# Side-chain changes in a nanobody against a ribosomal protein L7/L12 C-terminal domain-containing protein

Target, ribosomal protein L7/L12 C-terminal domain-containing protein: MSESAPSSPCPECGQPQTVTEQGLSLIARCGGCGWMVATTNPHHPIMDRTPYTLRVRAGDLPTASAVARLAVALGIGVKRARDLIAQDLPVAENVLALEAIRLHGVLAGAGLQVGITPPLRWPLERRD

Starting nanobody binder, numbered sequentially: EVQLVESGGGLVQAGGSLRLSCVASGIDVSRYYIAWYRQPPGNERDWVATIYGDTGELADSVKGRFTVSRDNAKNTLYLQMNSLEPEDTATYYCWDQSNNIWGQGTLVTVSS

The two are predicted to dock like this:
Amino acid sequence: MSESAPSSPCPECGQPQTVTEQGLSLIARCGGCGWMVATTNPHHPIMDRTPYTLRVRAGDLPTASAVARLAVALGIGVKRARDLIAQDLPVAENVLALEAIRLHGVLAGAGLQVGITPPLRWPLERRD
Amino acid sequence: EVQLVESGGGLVQAGGSLRLSCVASGIDVSRYYIAWYRQPPGNERDWVATIYGDTGELADSVKGRFTVSRDNAKNTLYLQMNSLEPEDTATYYCWDQSNNIWGQGTLVTVSS
Repeated sequence: MSESAPSSPCPECGQPQTVTEQGLSLIARCGGCGWMVATTNPHHPIMDRTPYTLRVRAGDLPTASAVARLAVALGIGVKRARDLIAQDLPVAENVLALEAIRLHGVLAGAGLQVGITPPLRWPLERRD
Repeated sequence: EVQLVESGGGLVQAGGSLRLSCVASGIDVSRYYIAWYRQPPGNERDWVATIYGDTGELADSVKGRFTVSRDNAKNTLYLQMNSLEPEDTATYYCWDQSNNIWGQGTLVTVSS
């Protein structure tokens, strides 16, 4: 459990509070009286409301392999996967940052070249 | 080895036009996502355009003035820049997102 240094006095008892990040929340907790409050973590990608679009291309994969990998990765039919790649159609539209990050991981992990528009503000895990 | 080489930059007066080229080797540009970026003097690189399907997606600051295209036979991307403004002054790069490879850049200077 991580802790952040600066804290205001507890509003109930005046004792120091600790502030920690826990996923989507910043949590302030009083060690003295047990008072606590949770608030939204402003540094989390969930705060990014940009609508993203994702597309895929085969890169160095044979086209049939890319089609099969896309079909498996998304649970869609081979004919639809073929059309998405051949026509460079969106595989996902109007998705928020967390879903775009997740989908990128799935699609790149399947060996596909992934395009995201607009460019994603958040770091992506890379496998070199 | 993947390489991207930009060309076509130069000095142009405001209101003028230039066409930039990005020649790729080591990859087939139709099978990868390659984007145009620019770096104004003293600033960070900004996204400009990417080709998707038969069309391009462009940054808001250049919509209506720039277009992006691809010639698969020449393995080349183009950025057509019209109605240039002094704020378009920058080094223009193409970037292969998947391999994290940048070209050397081509300088565009727009004088008033």

All structures and binding outcomes described here were computed rather than measured.

## Aspartate in place of Tyr33, arginine in place of Ser98

The mutant carrying Asp33 and Arg98 was evaluated, and the predicted effect was strongly detrimental. In the parent sequence, Tyr33 of CDR1 lay across the target strands bearing Arg55 to Arg57 and Gln113 to Gly115, while Ser98 of CDR3 hydrogen-bonded to target Gln113. The mutant could not be placed reliably. Losing the broad ring contact was a plausible cause, although the changes were not separated.

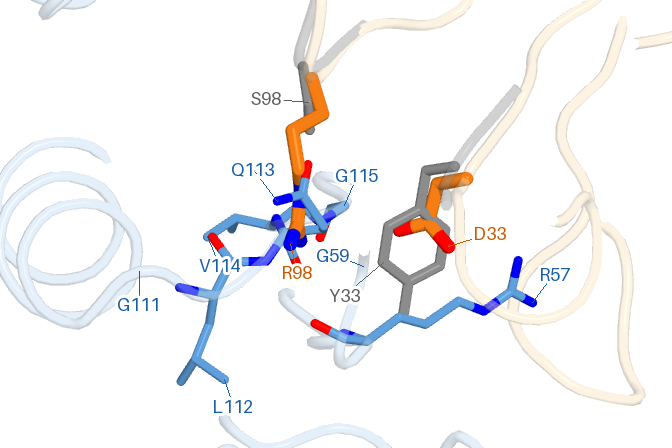
Asp33 and Arg98 (orange) overlaid on the parent pose, with the old side chains in gray and target residues including Arg57 and Gln113 in blue. Here and below, any dashes link polar atoms that lie close in one sampled model; the text counts only contacts that most of the models share.

## Phenylalanine in place of Tyr33 and Tyr52, leucine in place of Ile51

By the model's reckoning, the mutant with Phe33, Leu51 and Phe52 bound more strongly than the parent sequence, which it replaced. Phe33 still covered both target strands but gave up hydrogen bonds to Val56 and Asp88. In CDR2, Leu51 kept a backbone bond to target Arg57, and Phe52 rested on target Arg55 and Thr117 without the tyrosine's hydrogen bonds. Elsewhere, binder Glu57 gained a salt bridge to target Arg55, Val29 a backbone bond to target Arg57, and Trp47 a contact with target Pro118. No single change could be credited.

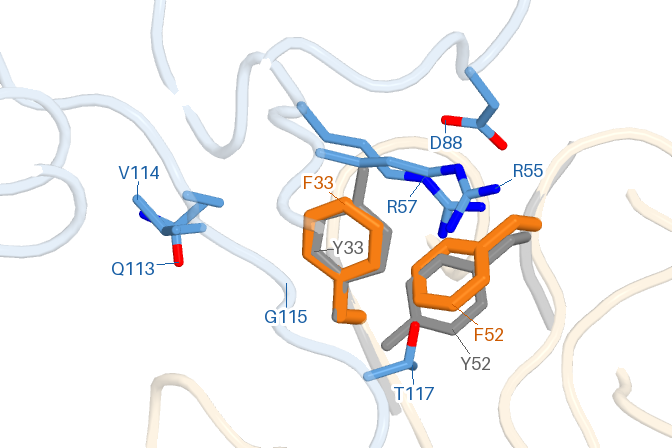
Phe33 and Phe52 beside target Arg55, Arg57, Asp88 and Thr117.

## Asparagine in place of Tyr32, tyrosine in place of Phe33 and Phe52

With Asn32, Tyr33 and Tyr52 in place, predicted binding was much weaker than for the parent sequence. Binder Tyr32 had lain against target Gly59 and Gln113 and hydrogen-bonded to both the side chain and backbone of Asp60. The shorter asparagine kept only its backbone bond to target Arg57. The restored tyrosines regained bonds to target Val56, Asp88 and Thr117, which evidently did not compensate.

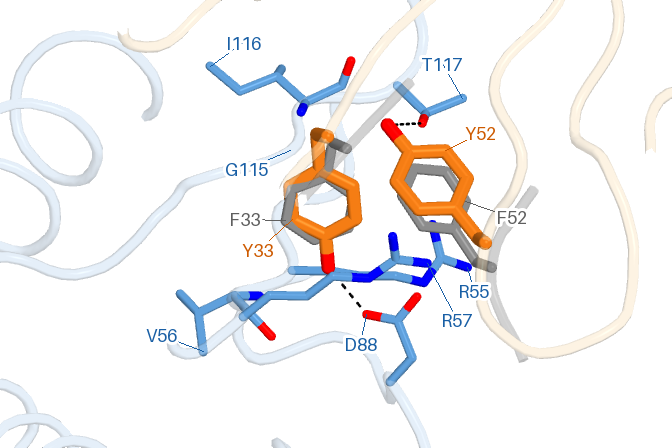
Tyr33 and Tyr52 beside target Val56, Asp88 and Thr117.

## Tyrosine in place of Arg31, leucine in place of Phe33

The computed verdict on Tyr31 with Leu33 was a large loss, and no dependable pose emerged. In the parent sequence, Arg31 hydrogen-bonded to target Thr63 and to the loop backbone at Gly59 and Leu61. Tyrosine lacks arginine's array of donors, and leucine lacks the flat face of Phe33, so either change may have contributed.

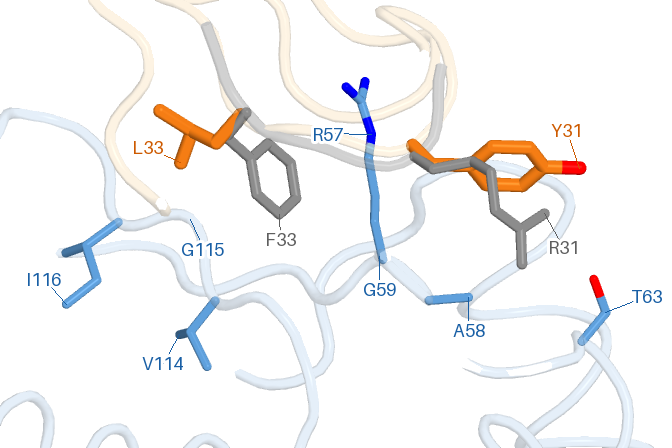
Tyr31 and Leu33 overlaid on the parent pose near target Arg57, Gly59 and Thr63.

## Asparagine in place of Phe52

The model rated the Asn52 mutant about as good a binder as the parent sequence, which was retained. Asparagine still touched target Arg55 but no longer reached Thr117, and binder Val29 lost its bond to target Arg57. Binder Thr50 now met target Thr117, perhaps making up for the missing ring.

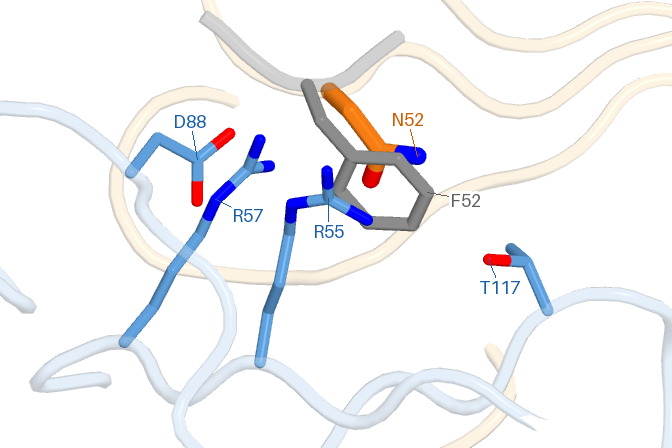
Asparagine in place of Phe52, near target Arg55 and Thr117.

## Tyrosine in place of Arg31, leucine in place of Tyr32

With Tyr31 and Leu32 introduced, binding was predicted to fall far below that of the parent sequence. The changes removed the side chains that had hydrogen-bonded to the target between Gly59 and Thr63. This probably loosened the hold of CDR1, but the mutant's position was too uncertain to assign new contacts.

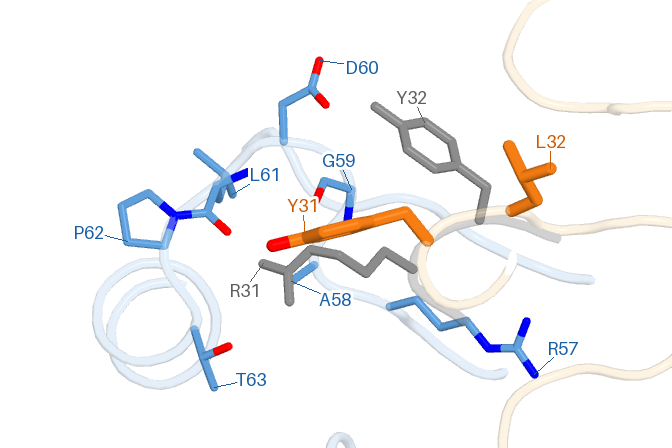
Tyr31 and Leu32 overlaid on the parent pose beside target Gly59, Asp60 and Thr63.

## Asparagine in place of Phe33, leucine in place of Gln97

Evaluation of Asn33 with Leu97 gave a strongly detrimental prediction, with no trustworthy binding geometry. A small polar amide would be unlikely to cover the target strands as Phe33 had. Leucine, for its part, could not reproduce the side-chain hydrogen bond from binder Gln97 to the backbone of target Val114. The share of each change remained unknown.

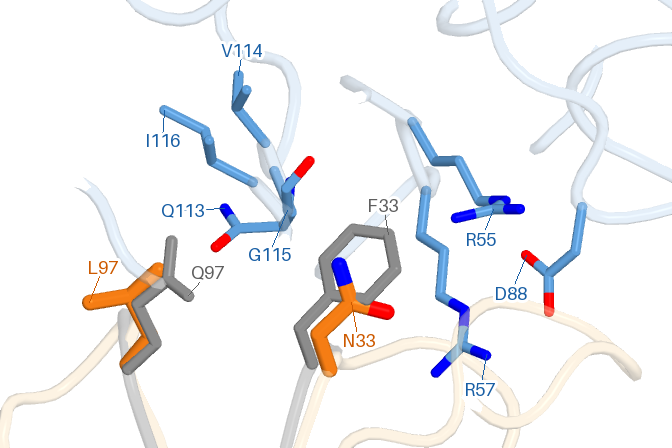
Asn33 and Leu97 overlaid on the parent pose near target Arg55, Arg57 and Val114.

## Leucine in place of Arg31

According to the model, the Leu31 mutant was a weaker binder than the parent sequence. Leucine preserved the packing and main-chain pairing with target Gly59, but lost arginine's side-chain hydrogen bonds to target Gly59, Leu61 and Thr63. This single change suggested that the loop favored a long hydrogen-bond donor over nonpolar contact alone.

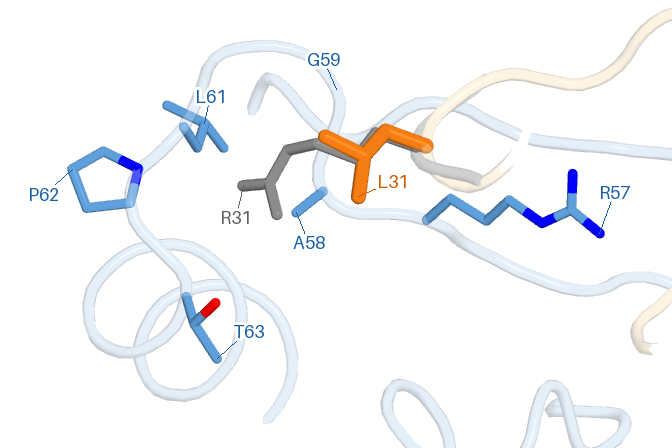
Leucine in place of Arg31, beside target Gly59, Leu61 and Thr63.

## Tyrosine in place of Leu51

With tyrosine in place of Leu51, modelled binding was stronger, and this mutant became the parent sequence. Both residues engaged target Arg57 only through a hydrogen bond from the binder backbone, so the contacts did not explain the gain.

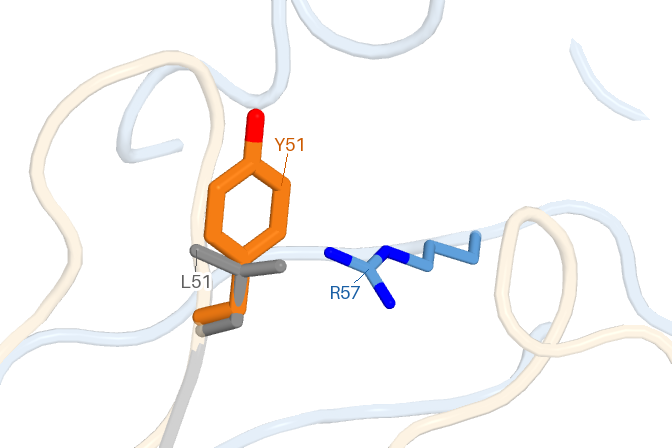
Tyrosine in place of Leu51, near target Arg57.

## Phenylalanine in place of Tyr32 and Tyr51, isoleucine in place of Thr50

The combination of Phe32, Ile50 and Phe51 was predicted to be highly detrimental. Phe32 still lay against target Gly59 and Gln113 but, lacking a hydroxyl, made no hydrogen bonds to Asp60. Ile50 only grazed target Thr117, as threonine had, and Phe51 kept its backbone bond to target Arg57, while binder Val29 lost its own. The missing Asp60 bonds offered a likely explanation, though not an isolated one.

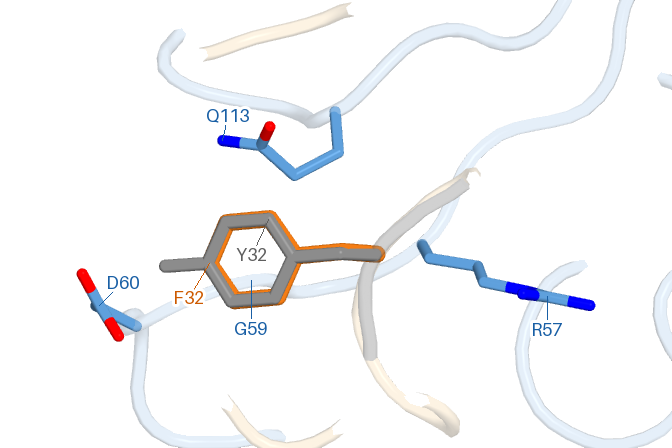
Phenylalanine in place of Tyr32, beside target Gly59, Asp60 and Gln113.

## Tryptophan in place of Phe52

By the model's estimate, the Trp52 mutant bound more weakly than the parent sequence. The indole kept the contacts with target Arg55 and Thr117 and extended to Gly115. Binder Glu57 gained a hydrogen bond to target Thr117, whereas Val29 lost its bond to target Arg57. Because Asn52 had shed that same bond without penalty, the contacts left the decline unexplained.

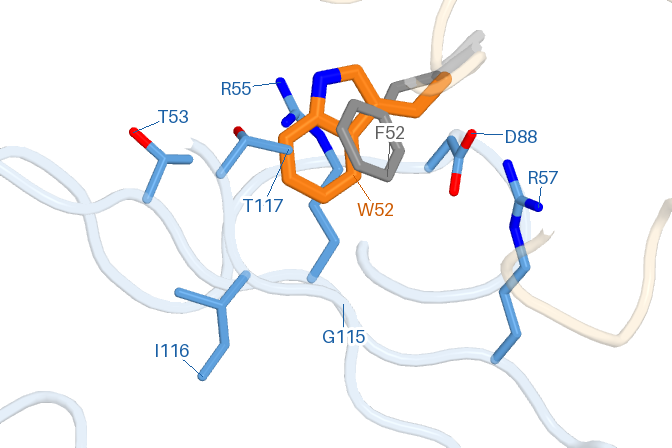
Tryptophan in place of Phe52, near target Arg55, Gly115 and Thr117.

## Proline in place of Tyr32, valine in place of Phe33

With Pro32 and Val33 present, expected binding was far weaker than for the parent sequence, and the model settled on no reliable complex. Proline constrains the backbone and cannot supply tyrosine's hydrogen bonds to target Asp60. Valine offers the target strands much less surface than phenylalanine. Either could have disrupted the fit of CDR1.

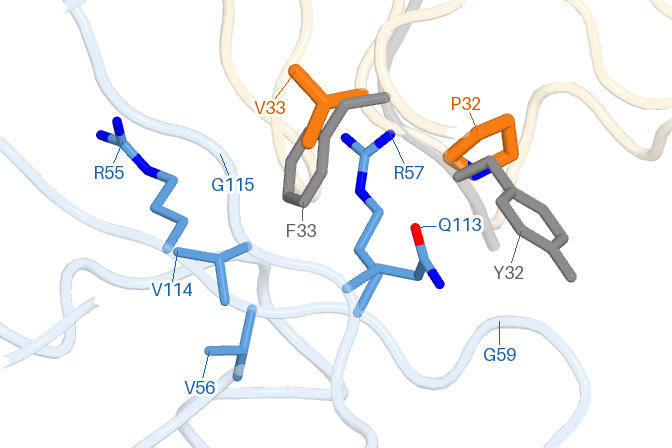
Pro32 and Val33 overlaid on the parent pose near target Arg57, Gly59 and Gln113.

## Histidine in place of Tyr32

The His32 mutant was assessed, and the change was predicted to be inconsequential, so the parent sequence kept tyrosine. Histidine maintained the backbone bond to target Arg57, the packing against Gly59 and Gln113, and the bond to the Asp60 side chain. Only the bond to the Asp60 backbone disappeared. A ring bearing a donor for the carboxylate therefore appeared sufficient.

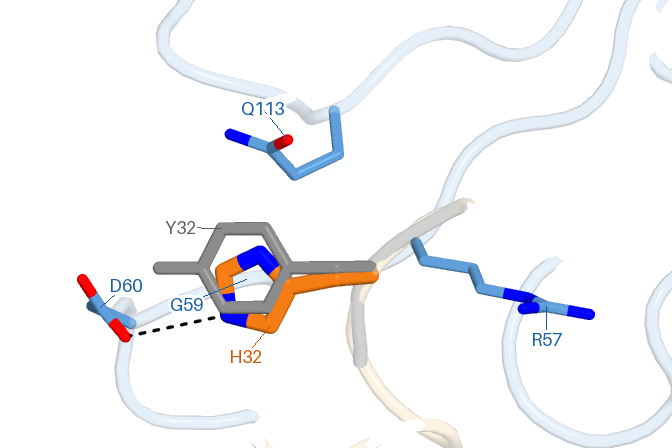
Histidine in place of Tyr32, beside target Gly59, Asp60 and Gln113.

## Serine in place of Arg31, valine in place of Ile34, tyrosine in place of Phe52

The model judged the mutant with Ser31, Val34 and Tyr52 a weaker binder than the parent sequence. Like leucine before it, Ser31 stayed paired with target Gly59 but lost the side-chain bonds to the Gly59 and Leu61 backbone, a plausible source of the decline. Neither residue at binder position 34 touched the target consistently. Tyr52 added a hydrogen bond to target Thr117 without rescuing the mutant.

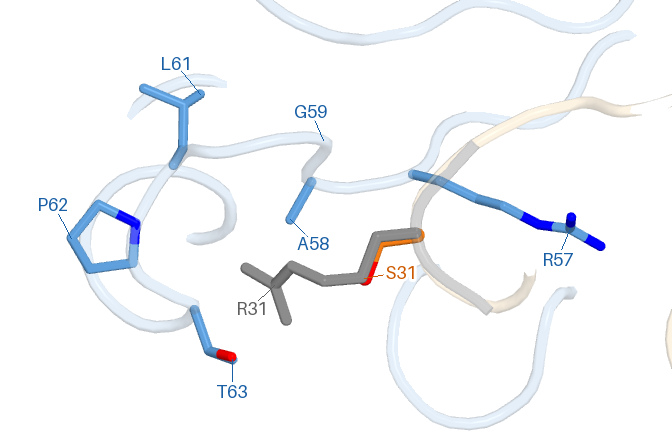
Serine in place of Arg31, beside target Gly59 and Leu61.

## Asparagine in place of Phe52, threonine in place of Ser98

With Asn52 and Thr98 in place, predicted binding exceeded that of the parent sequence, and both changes were carried forward. Ser98 had only brushed target Gln113 in the parent, whereas Thr98 hydrogen-bonded to it. Asn52 again touched only target Arg55, against which binder Glu57 now also packed, and Val29 lost its bond to target Arg57. Since Asn52 alone had been neutral in an earlier parent, threonine probably supplied the gain, perhaps because its branched side chain oriented the hydroxyl.

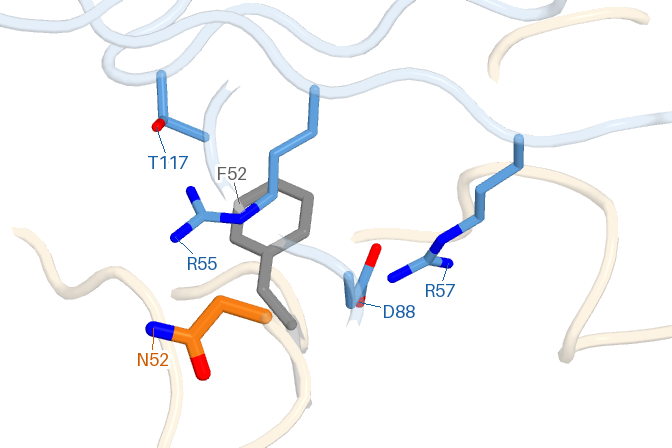
Asparagine in place of Phe52, with target Arg55, Asp88 and Thr117.

## Glutamine in place of Tyr32

The computed verdict on the Gln32 mutant was detrimental. Glutamine retained the backbone bond to target Arg57 and the contact with Gln113, but no longer engaged Gly59 or Asp60. New packing between binder Thr98 and target Gln113 did not offset this. A flexible amide seemed unable to present its donor as the tyrosine and histidine rings had.

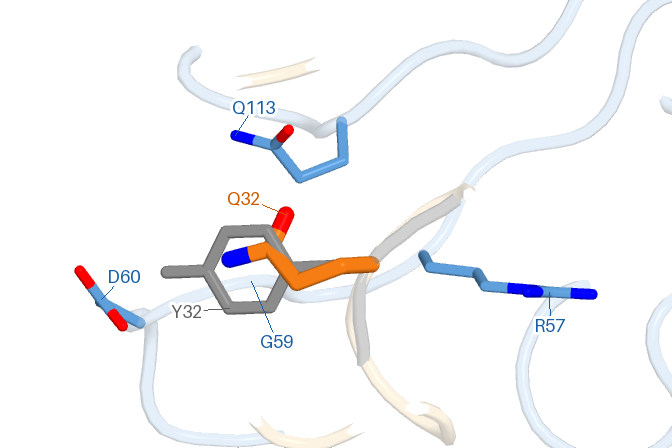
Glutamine in place of Tyr32, near target Gly59, Asp60 and Gln113.

## Asparagine in place of Tyr32, tyrosine in place of Asn52

By the model's reckoning, the mutant with Asn32 and Tyr52 bound far more weakly than the parent sequence. Asn32 again lost the contacts with target Gly59, Asp60 and Gln113. Tyr52 hydrogen-bonded to target Thr117 and binder Val29 regained its bond to target Arg57, but binder Thr50 and Glu57 ceased packing against target Thr117 and Arg55, respectively. The result fitted a need for the ring at position 32, although Tyr52 may have added to the loss.

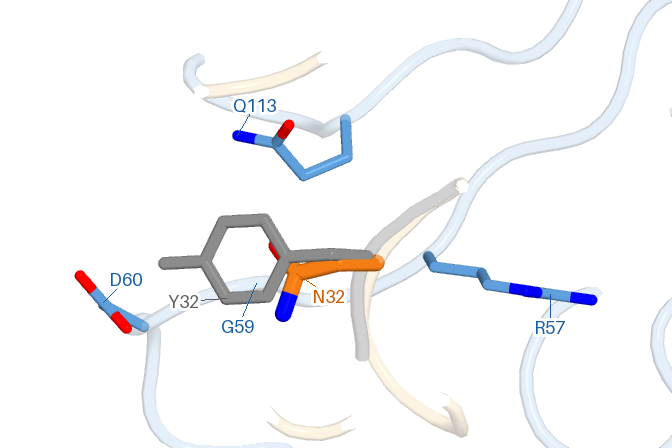
Asparagine in place of Tyr32, near target Gly59, Asp60 and Gln113.

## Phe33, Tyr51, Asn52 and Thr98 together

The best design overall was predicted to bind far more strongly than the starting nanobody, through a confidently modelled interface.

Final sequence: EVQLVESGGGLVQAGGSLRLSCVASGIDVSRYFIAWYRQPPGNERDWVATYNGDTGELADSVKGRFTVSRDNAKNTLYLQMNSLEPEDTATYYCWDQTNNIWGQGTLVTVSS

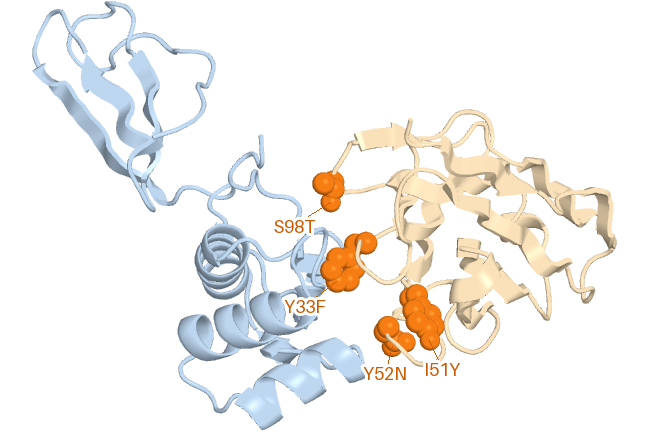
The final complex, with the target in pale blue, the binder in pale orange and the changed side chains as orange spheres.

The predictions favored an interface carried by binder positions 31 to 33. Position 31 suited arginine, whose donors reached the target loop backbone. Position 32 suited tyrosine or histidine, rings able to rest on target Gly59 and Gln113 while bonding to Asp60. Position 33 suited an aromatic ring across the target strands, with phenylalanine in the best design. Around this core, the model preferred tyrosine to leucine at 51, accepted asparagine or phenylalanine at 52, and appeared to favor threonine at 98 beside target Gln113. Binder Trp47, Glu57 and Gln97 added contacts with target Pro119, Arg55 and Val114, respectively, but were not tested individually.

The predictions argued against side chains that gave up the loop hydrogen bonds at 31 or the Asp60 bond at 32, and against tryptophan at 52. Nonaromatic residues at 33 always accompanied large predicted losses, although each came with a second change.